# Mutating an antibody Fv against a STAS domain protein

The target is an anti-sigma-factor antagonist (STAS) domain protein from Piscirickettsiaceae. Its binding site is mostly helical, with neighbouring loops, and mixes hydrophobic and polar side chains.

Target sequence: MSLTSRVTEDAVNIYVEGNFDIGCYDEFNKALNDNLNTSSKFVIDLSKTTYMDSSALGMMLLLREKLGGQSSKVEFINVNDSVMKILCDAKFDQLFTINP

Starting Fv: VH: EVQLVQSGAEVKKPGESLKISCKGSGYTFTDDYIGWVRQMPGKGLEWMGIIDIRFSYARYSPSFQGQVTISADKSITTAYLQWSSLKASDTAMYYCARLSPLFNDGEMYWGQGTLVTVSS VL: DIVMTQTPLSSPVTLGQPASISCRSSQSLLDFLDNNLLSWLQQRPGQPPRLLIYKASTRFSGVPDRFSGSGAGTDFTLKISRVEAEDVGVYYCMQLMSLPFTFGGGTKVEIK

Co-folded model of the target and the binder:
């Protein structure tokens, strides 16, 4: 499991390899502390993500709220079918932009 | 009211298996983490591991990885802590604790504990 | 692992007098929402732990206002303004920033 970040001209990009779960919070927090004020757009790249749990969903909701709720720009990309089902069951398609 | 009710005290011999339970009630959903904590006689608290009840997905502290199994029955909001072969050093009080998946509220509720005694 | 160092080990207190317990973490517990992910637990003799304070300073429901928490980052304090007989027990700090979650070694509060 790993969570890393990279700032591009357009966004803060967050990459989660393996399980996106409760064990990621410290790394998630460090990535955000470094980058919350560098861009208003966050892209969550799930191309190497095999699983998401309740904590991962909660982390994304906390990020959304921190960035201004409805005005936030948080996007998921490279979402596989199993993770897409998790996101849609949580109604994240109504709260976030999801690009498979 | 949030309640965590654990199974009763156990007296076992080394080499026996054991499964103890923690059943939650008084809250709205299966979107819970249940953590397990050991307290050896006269000692402090040690974090053993945590499980997401909804997804039945467990994470273990390194010192407990491979020593116990944490599992759940989603249909009855119950978590389990299980040993395949008990040792005398497993004698302790075992607590479960409920945590919200959204750690921003920080709230936590504790079970009453299950005393496990392992002696020859 | 985040190491939690708690002092004193024992705090004998005259009834009605204040008590103060310190907790220090090996890394900052401040998250991106400006919350300090530190909790204080009380364990009365023969009882399970119970939550007193979360987010360093927020009292849990039903906890008397004589209990207060303060501090940020790596240094935290639990204060009991006027110790009562029912406050006897062991107090633990606990970090919820990183798995495995870890506890301080405990502080025994007792009436002298």
């Amino acid at each position: 499991m790993s969570l890393t970040s990279r700032v591009t001209e357009d966004a803060v990009n967050i990459y989660v390899e393996g399980n996106f779960d409760i064990g990621c919070y410290d790394e998630f927090n460090k990535a955000l502390n470094d980058n919350l004020n560098t861009s208003s757009k966050f892209v969550i790249d799930l191309s190497k993500t095999t699983y998401m749990d309740s904590s991962a969903l909660g982390m994304m909701l906390l990020l959304r709220e921190k960035l201004g709720g409805q005005s936030s720009k948080v996007e998921f990309i490279n979402v596989n079918d199993s993770v897409m089902k998790i996101l849609c069951d949580a109604k994240f398609d109504q709260l976030f932009t999801i690009n498979p | 009211e949030v309640q965590l009710v654990q199974s009763g005290a156990e007296v076992k011999k080394p080499g026996e298996s054991l499964k103890i339970s923690c059943k939650g009630s008084g809250y709205t959903f299966t979107d819970d983490y249940i953590g397990w904590v050991r307290q050896m006689p006269g000692k402090g608290l040690e974090w053993m591991g945590i499980i997401d009840i909804r997804f039945s997905y467990a994470r273990y502290s390194p010192s407990f990885q491979g020593q116990v199994t944490i599992s759940a029955d989603k249909s009855i909001t119950t978590a389990y802590l299980q040993w395949s072969s008990l040792k005398a050093s497993d004698t302790a009080m075992y607590y479960c604790a409920r945590l919200s998946p959204l750690f921003n509220d920080g709230e936590m509720y504790w079970g009453q504990g299950t005393l496990v005694t392992v002696s020859s | 692992d985040i190491v939690m160092t708690q002092t004193p080990l024992s705090s004998p207190v005259t009834l009605g007098q204040p008590a103060s317990i310190s907790c220090r973490s090996s890394q900052s517990l401040l998250d991106f929402l400006d919350n300090n992910l530190l909790s204080w637990l009380q364990q009365r003799p023969g009882q399970p732990p119970r939550l007193l304070i979360y987010k360093a300073s927020t009292r849990f429901s039903g906890v008397p206002d004589r209990f207060s928490g303060s501090g940020a980052g790596t240094d935290f304090t639990l204060k009991i303004s006027r110790v009562e007989a029912e406050d006897v027990g062991v107090y633990y700090c606990m970090q919820l920033m990183s798995l495995p979650f870890t506890f301080g070694g405990g502080t025994k509060v007792e009436i002298k």

Binder residues are marked VH or VL and numbered sequentially along each chain; unmarked residues belong to the target. Every structure and binding outcome here is computed, and nothing is measured. Each variant is built on the baseline, the best design so far, and replaces it only if predicted to bind better.

## VL Gln27Asp

Q: After VL Gln27Asp, is the binder predicted to attach better?

A: No, about as before. In CDR-L1, the glutamine hydrogen-bonds to target Asp26. Aspartate puts a like charge beside Asp26 but forms a salt bridge with Lys30, so the effects may cancel.

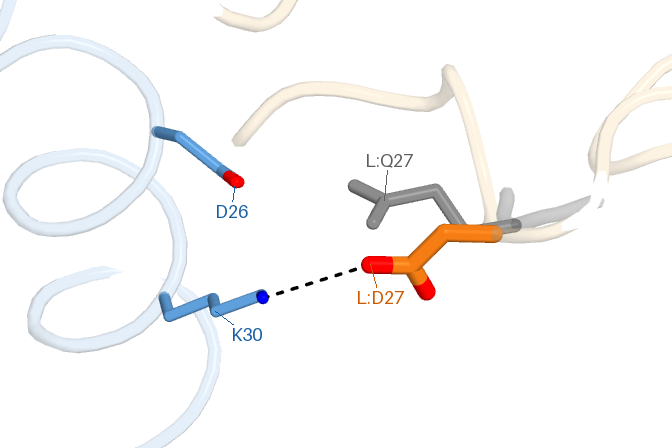
VL Gln27Asp with target Asp26 and Lys30, showing the old side chain in gray, the new in orange and target residues in blue. In every panel, a dashed line is a polar contact in that particular model; the text follows the consensus of the predictions, so the two can differ.

## VH Tyr57Asn

Q: With VH Tyr57Asn, would the binder hold on more firmly?

A: No, the predicted hold is about the same. The CDR-H2 tyrosine lies against Asn19, Asp21 and Tyr51. Asparagine gives up Asn19 but hydrogen-bonds to Asp21 and Tyr51, apparently an adequate exchange.

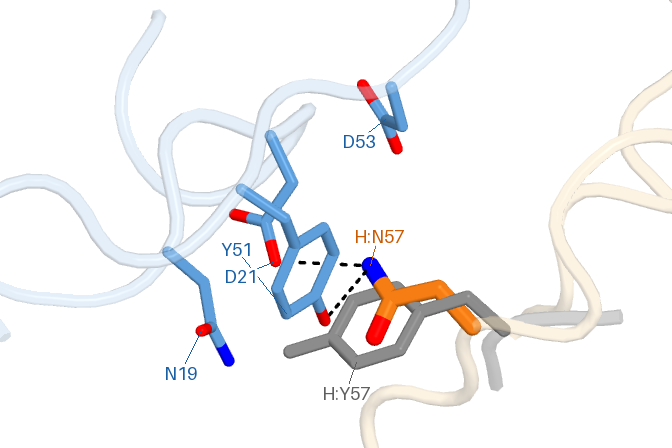
VH Tyr57Asn with target Asn19, Asp21, Tyr51 and Asp53.

## VH Leu102Lys/VL Phe32Tyr

Q: Is VH Leu102Lys/VL Phe32Tyr a gain or a loss for binding?

A: A large predicted loss. The CDR-H3 leucine rests on Gly58, while the CDR-L1 phenylalanine sits among Phe28, Leu32, Leu62 and other hydrophobic residues. Added polarity may be unwelcome, but the variant cannot be placed reliably, and neither mutation can be blamed alone.

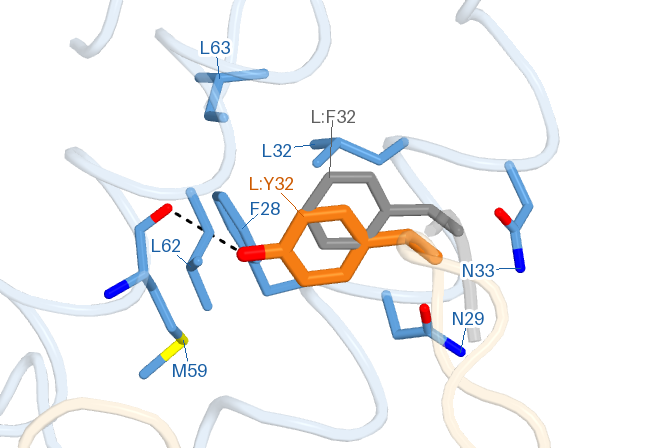
VL Phe32Tyr with target residues including Phe28, Leu32, Leu62 and Leu63.

## VL Asp31Tyr/Leu33Met

Q: Is VL Asp31Tyr/Leu33Met better than, worse than or the same as the baseline?

A: Far worse, by prediction. In CDR-L1, the aspartate hydrogen-bonds to Tyr25, and the leucine touches Leu62 and Lys66. The variant's position on the target is too uncertain for contacts to explain the drop.

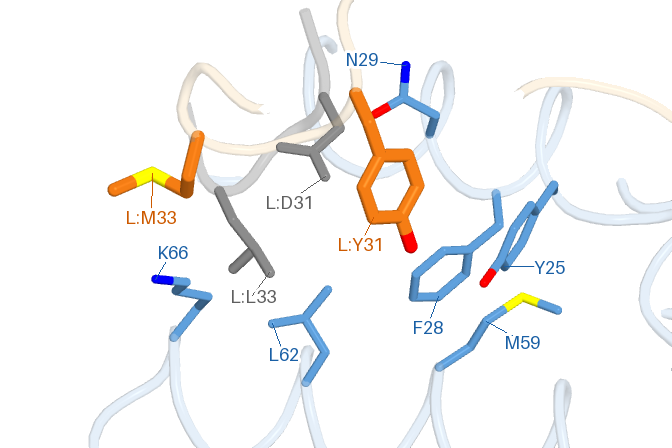
VL Asp31Tyr/Leu33Met with target residues including Tyr25, Leu62 and Lys66.

## VH Phe103Pro

Q: What is the verdict on VH Phe103Pro?

A: Strongly favourable; predicted binding rises sharply. The CDR-H3 phenylalanine contacts Ile22, whereas proline meets Tyr25 and Met59. Its compact ring may fit this helical surface better and stiffen the loop. The mutation joins the baseline.

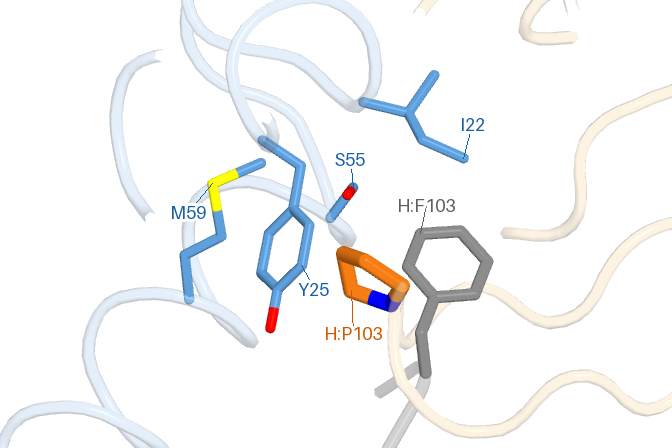
VH Phe103Pro with target Ile22, Tyr25, Ser55 and Met59.

## VL Phe32Trp

Q: Suppose VL Phe32Trp is introduced. What happens to binding?

A: It is predicted to improve. Tryptophan stays in the pocket lined by Phe28, Leu32, Leu36, Leu62 and Leu63, adding a hydrogen bond to Tyr25 and packing against Asn29. The indole probably helps by offering both more surface and a hydrogen-bond donor. It is carried forward.

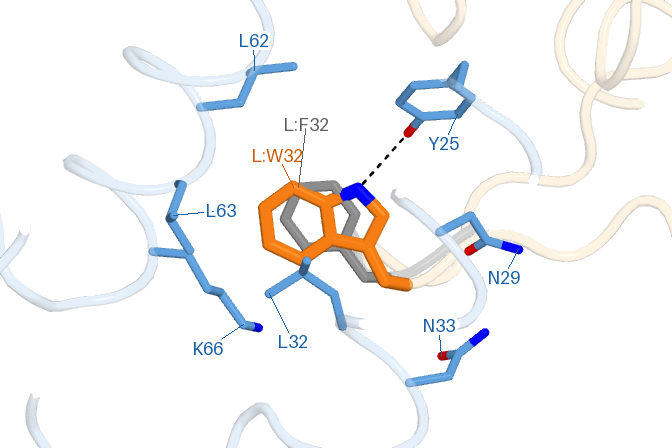
VL Phe32Trp with target residues including Tyr25, Asn29, Leu32 and Leu63.

## VH Arg59Tyr

Q: After VH Arg59Tyr, is the binder predicted to attach better?

A: No, far less well. The CDR-H2 arginine forms a salt bridge with Asp21. Tyrosine hydrogen-bonds to Asp21 and touches Met1, but these neutral contacts seem a poor substitute for paired charges.

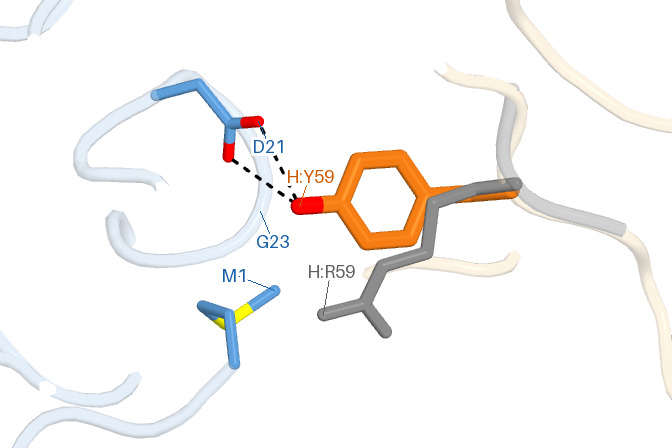
VH Arg59Tyr with target Met1, Asp21 and Gly23, the old binder overlaid on the new pose.

## VH Asp52Gln

Q: With VH Asp52Gln, would the binder hold on more firmly?

A: No, the predicted hold is weaker. Despite sitting near negatively charged Asp53, this CDR-H2 aspartate hydrogen-bonds to the side chain and backbone of Ser54. The longer glutamine only grazes both residues, suggesting that those bonds outweigh the repulsion.

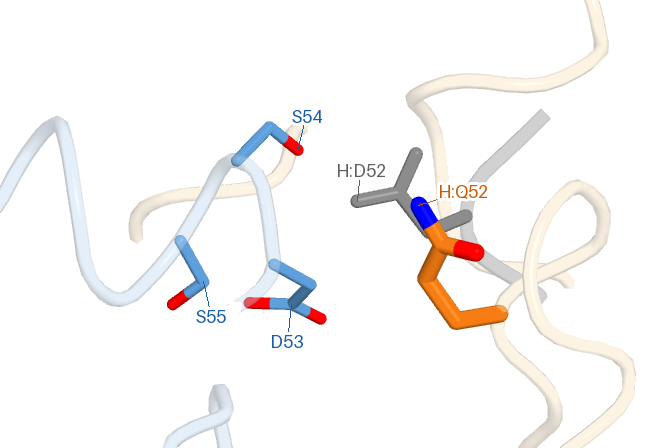
VH Asp52Gln with target Asp53, Ser54 and Ser55.

## VH Asp32Phe/Tyr33Phe

Q: Is VH Asp32Phe/Tyr33Phe a gain or a loss for binding?

A: A predicted gain. In CDR-H1, VH position 32 makes no consistent target contact before or after. VH Phe33 loses the tyrosine's hydrogen bonds to Asp53 and the Ile22 backbone, but packs against Ile22, Ser54 and Ser55. Nearby, VH Ile50 gains contact with Ile22, and VH Phe55 with Tyr51 and Leu57. Closer packing may explain the gain, though neither mutation is tested alone. Both enter the baseline.

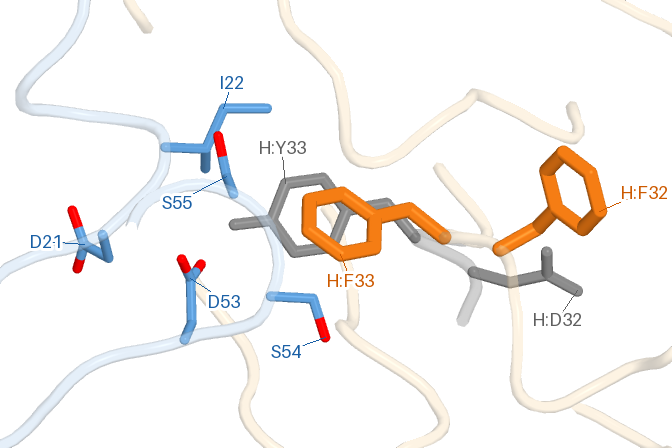
VH Asp32Phe/Tyr33Phe with target Asp21, Ile22, Asp53, Ser54 and Ser55.

## VH Arg59Tyr alongside VH Phe32 and VH Phe33

Q: Is VH Arg59Tyr better than, worse than or the same as this baseline?

A: Worse, by prediction. Tyrosine now hydrogen-bonds to Asp53, but the Asp21 salt bridge disappears, and VH Tyr57 lets go of Asp21. Losses in both backgrounds suggest that the positive charge matters.

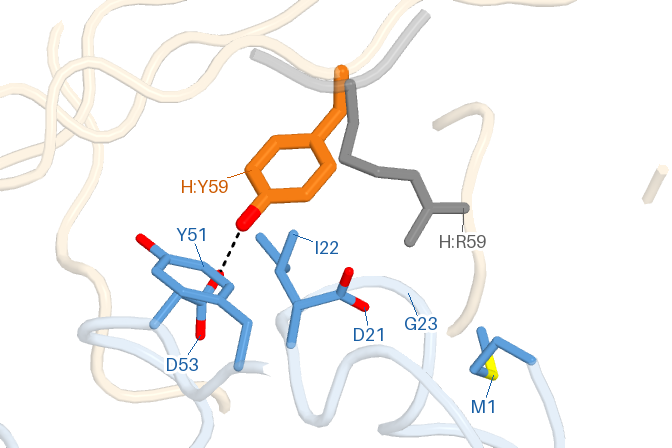
VH Arg59Tyr with target residues including Asp21, Ile22 and Asp53.

## VL Leu99Asn

Q: What is the verdict on VL Leu99Asn?

A: Neutral; predicted binding is flat. The CDR-L3 leucine touches Ile22 and Gly23, while asparagine keeps only Gly23. Other binder residues also cover Ile22, which may make this contact dispensable.

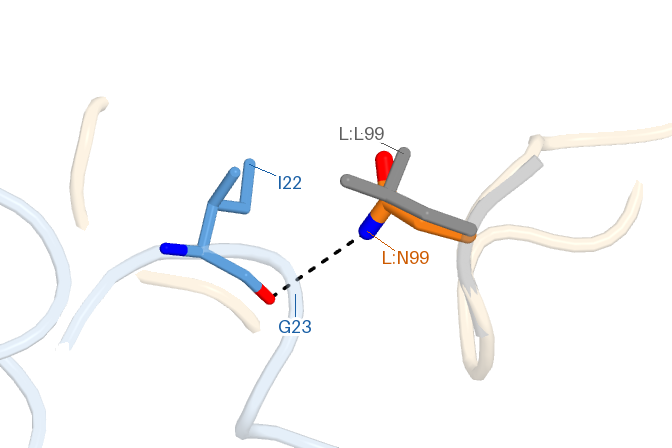
VL Leu99Asn with target Ile22 and Gly23.

## VL Met97His

Q: Suppose VL Met97His is introduced. What happens to binding?

A: It is expected to weaken greatly. The CDR-L3 methionine lies along Tyr25, Asp26 and Asn29, and histidine retains only Asp26. A rigid, polar ring probably cannot follow the helix as the flexible chain does.

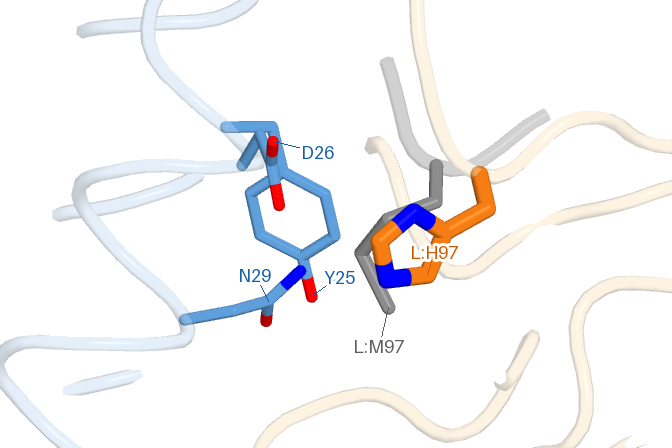
VL Met97His with target Tyr25, Asp26 and Asn29.

## VH Tyr57Leu

Q: After VH Tyr57Leu, is the binder predicted to attach better?

A: No, about as before. Leucine loses the hydrogen bonds to Asn19 and Asp21 but still rests against Tyr51 and Asp53. Tyrosine, asparagine and leucine all touch Tyr51, which may be enough here.

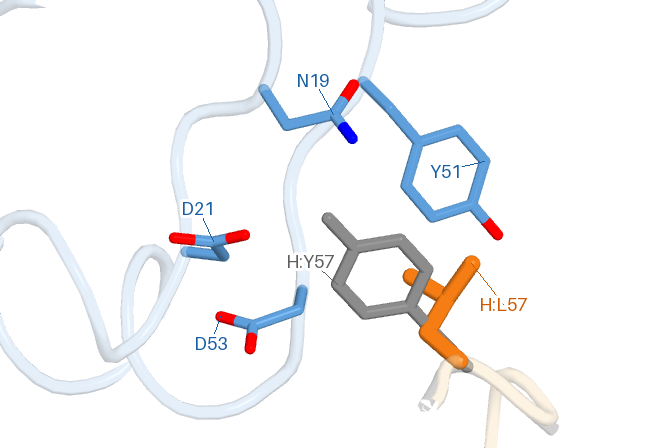
VH Tyr57Leu with target Asn19, Asp21, Tyr51 and Asp53.

## VL Asp31Leu

Q: With VL Asp31Leu, would the binder hold on more firmly?

A: No, the predicted hold is far weaker. Leucine contacts Asn29 and cannot make the aspartate's hydrogen bond to Tyr25. VL Trp32 also loses its grip on Tyr25, and a new salt bridge from VL Asp34 to Lys66 does not compensate. The aspartate plausibly organises CDR-L1 around Tyr25.

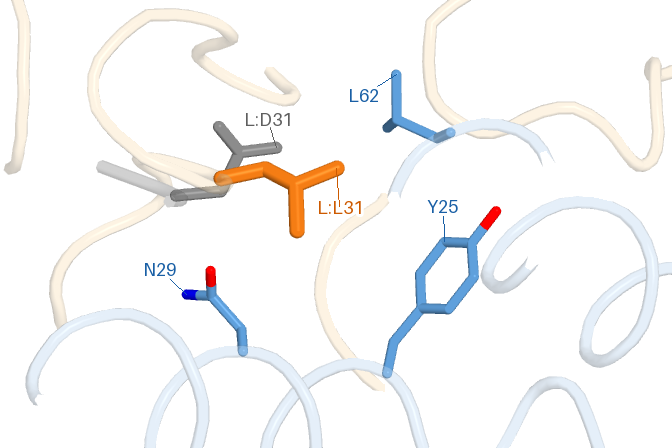
VL Asp31Leu with target Tyr25, Asn29 and Leu62.

## VL Leu30Trp

Q: Is VL Leu30Trp a gain or a loss for binding?

A: Seemingly neither; the prediction is a wash. Both side chains merely brush Asn29 and Asn33, so extra bulk at this CDR-L1 position probably finds little to engage.

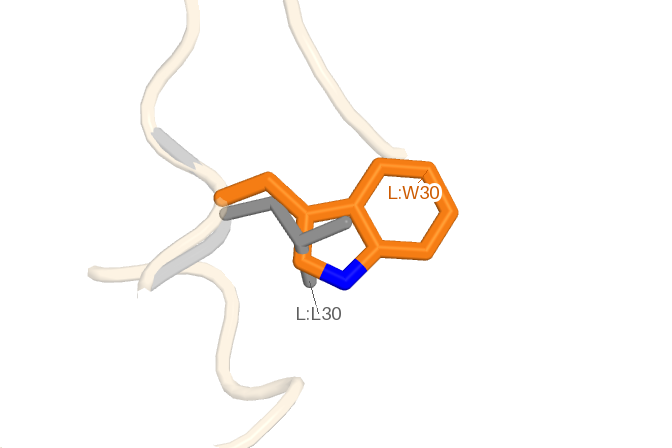
VL Leu30Trp, with no target residue near enough to draw.

## VL Trp32Leu

Q: Is VL Trp32Leu better than, worse than or the same as the baseline?

A: Far worse, by prediction. Leucine still touches Tyr25, Phe28, Leu63 and Lys66, but no longer reaches Leu32, Leu36 or Leu62, and the Tyr25 hydrogen bond is gone. It appears too small to fill the pocket.

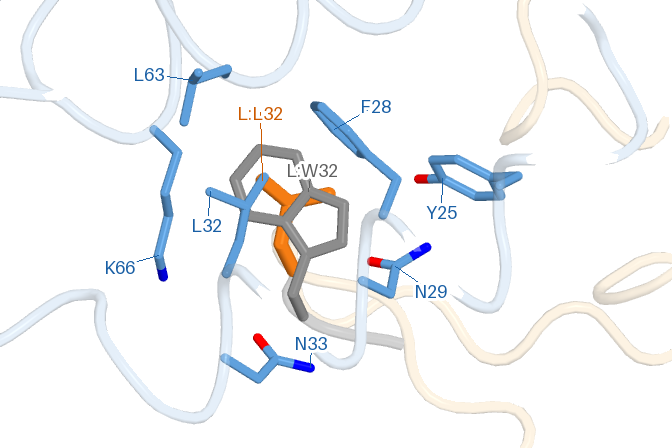
VL Trp32Leu with target residues including Tyr25, Phe28, Leu32 and Leu63.

## VH Ile50Trp

Q: What is the verdict on VH Ile50Trp?

A: Strongly unfavourable; predicted binding falls sharply. Both side chains reach Ile22 from CDR-H2. With tryptophan, however, VH Phe33 loses Ile22 and Ser55, and VH Pro103 loses Met59, suggesting that the large ring crowds its neighbours.

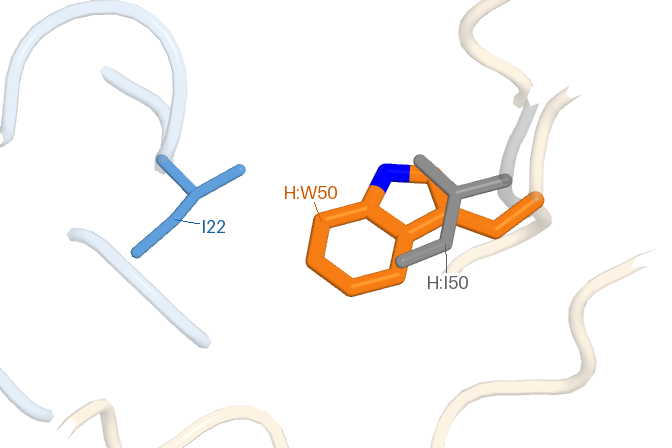
VH Ile50Trp with target Ile22.

## VH Leu102Tyr/VL Leu99Ile

Q: Suppose VH Leu102Tyr/VL Leu99Ile is introduced. What happens to binding?

A: Little change is predicted. VH Tyr102 keeps Gly58 and adds Leu61 and Leu62, while VL Ile99 preserves contact with Ile22 and Gly23. The contacts do not explain why the added packing brings the pair no benefit.

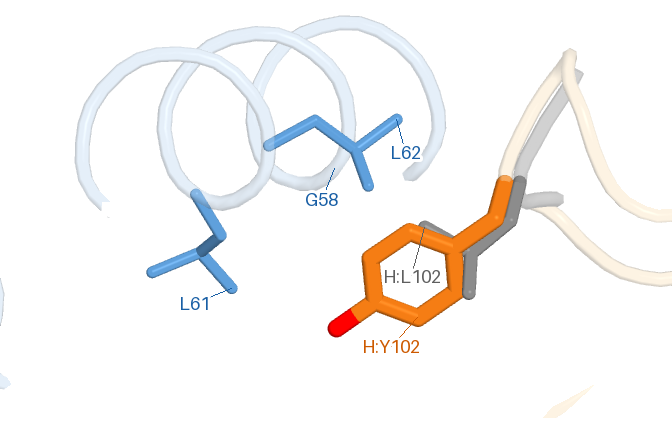
VH Leu102Tyr with target Gly58, Leu61 and Leu62.

## The resulting design

The best design combines VH Asp32Phe/Tyr33Phe/Phe103Pro with VL Phe32Trp. It is predicted to bind far better than the starting Fv, and its interface is modelled with confidence.

Final Fv: VH: EVQLVQSGAEVKKPGESLKISCKGSGYTFTDFFIGWVRQMPGKGLEWMGIIDIRFSYARYSPSFQGQVTISADKSITTAYLQWSSLKASDTAMYYCARLSPLPNDGEMYWGQGTLVTVSS VL: DIVMTQTPLSSPVTLGQPASISCRSSQSLLDWLDNNLLSWLQQRPGQPPRLLIYKASTRFSGVPDRFSGSGAGTDFTLKISRVEAEDVGVYYCMQLMSLPFTFGGGTKVEIK

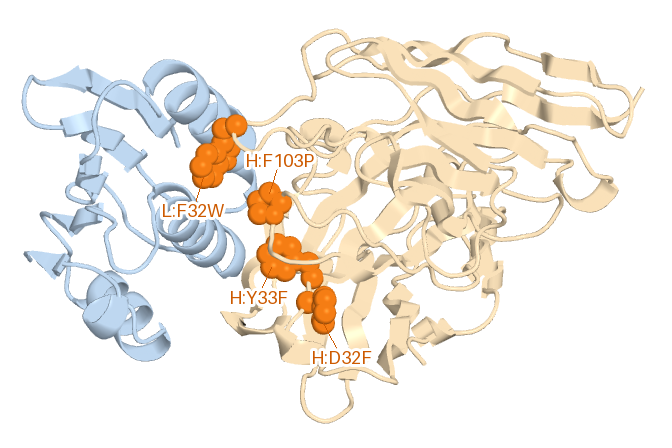
The final complex, with the target in pale blue, the binder in pale orange and side chains that differ from the start as orange spheres.

## What this target wants from a binder

On the helices, the predictions favour tryptophan at VL 32 to fill the leucine-rich pocket. Around target Tyr25, they favour a hydrogen-bonding aspartate at VL 31, a flexible methionine at VL 97 and a compact proline at VH 103.

Near the loops, they favour arginine at VH 59 to pair with Asp21, and a short aspartate at VH 52 to bond with Ser54. Target Ile22 suits a modestly sized isoleucine at VH 50 and phenylalanine at VH 33, the latter supported only together with VH Phe32.

VH 57, VL 27, VL 30 and VL 99 tolerate the mutations tried, with little predicted change. The predictions argue against shrinking VL Trp32, adding bulk at VH 50, putting histidine at VL 97, or giving up the polar contacts of VH Arg59, VH Asp52 and VL Asp31.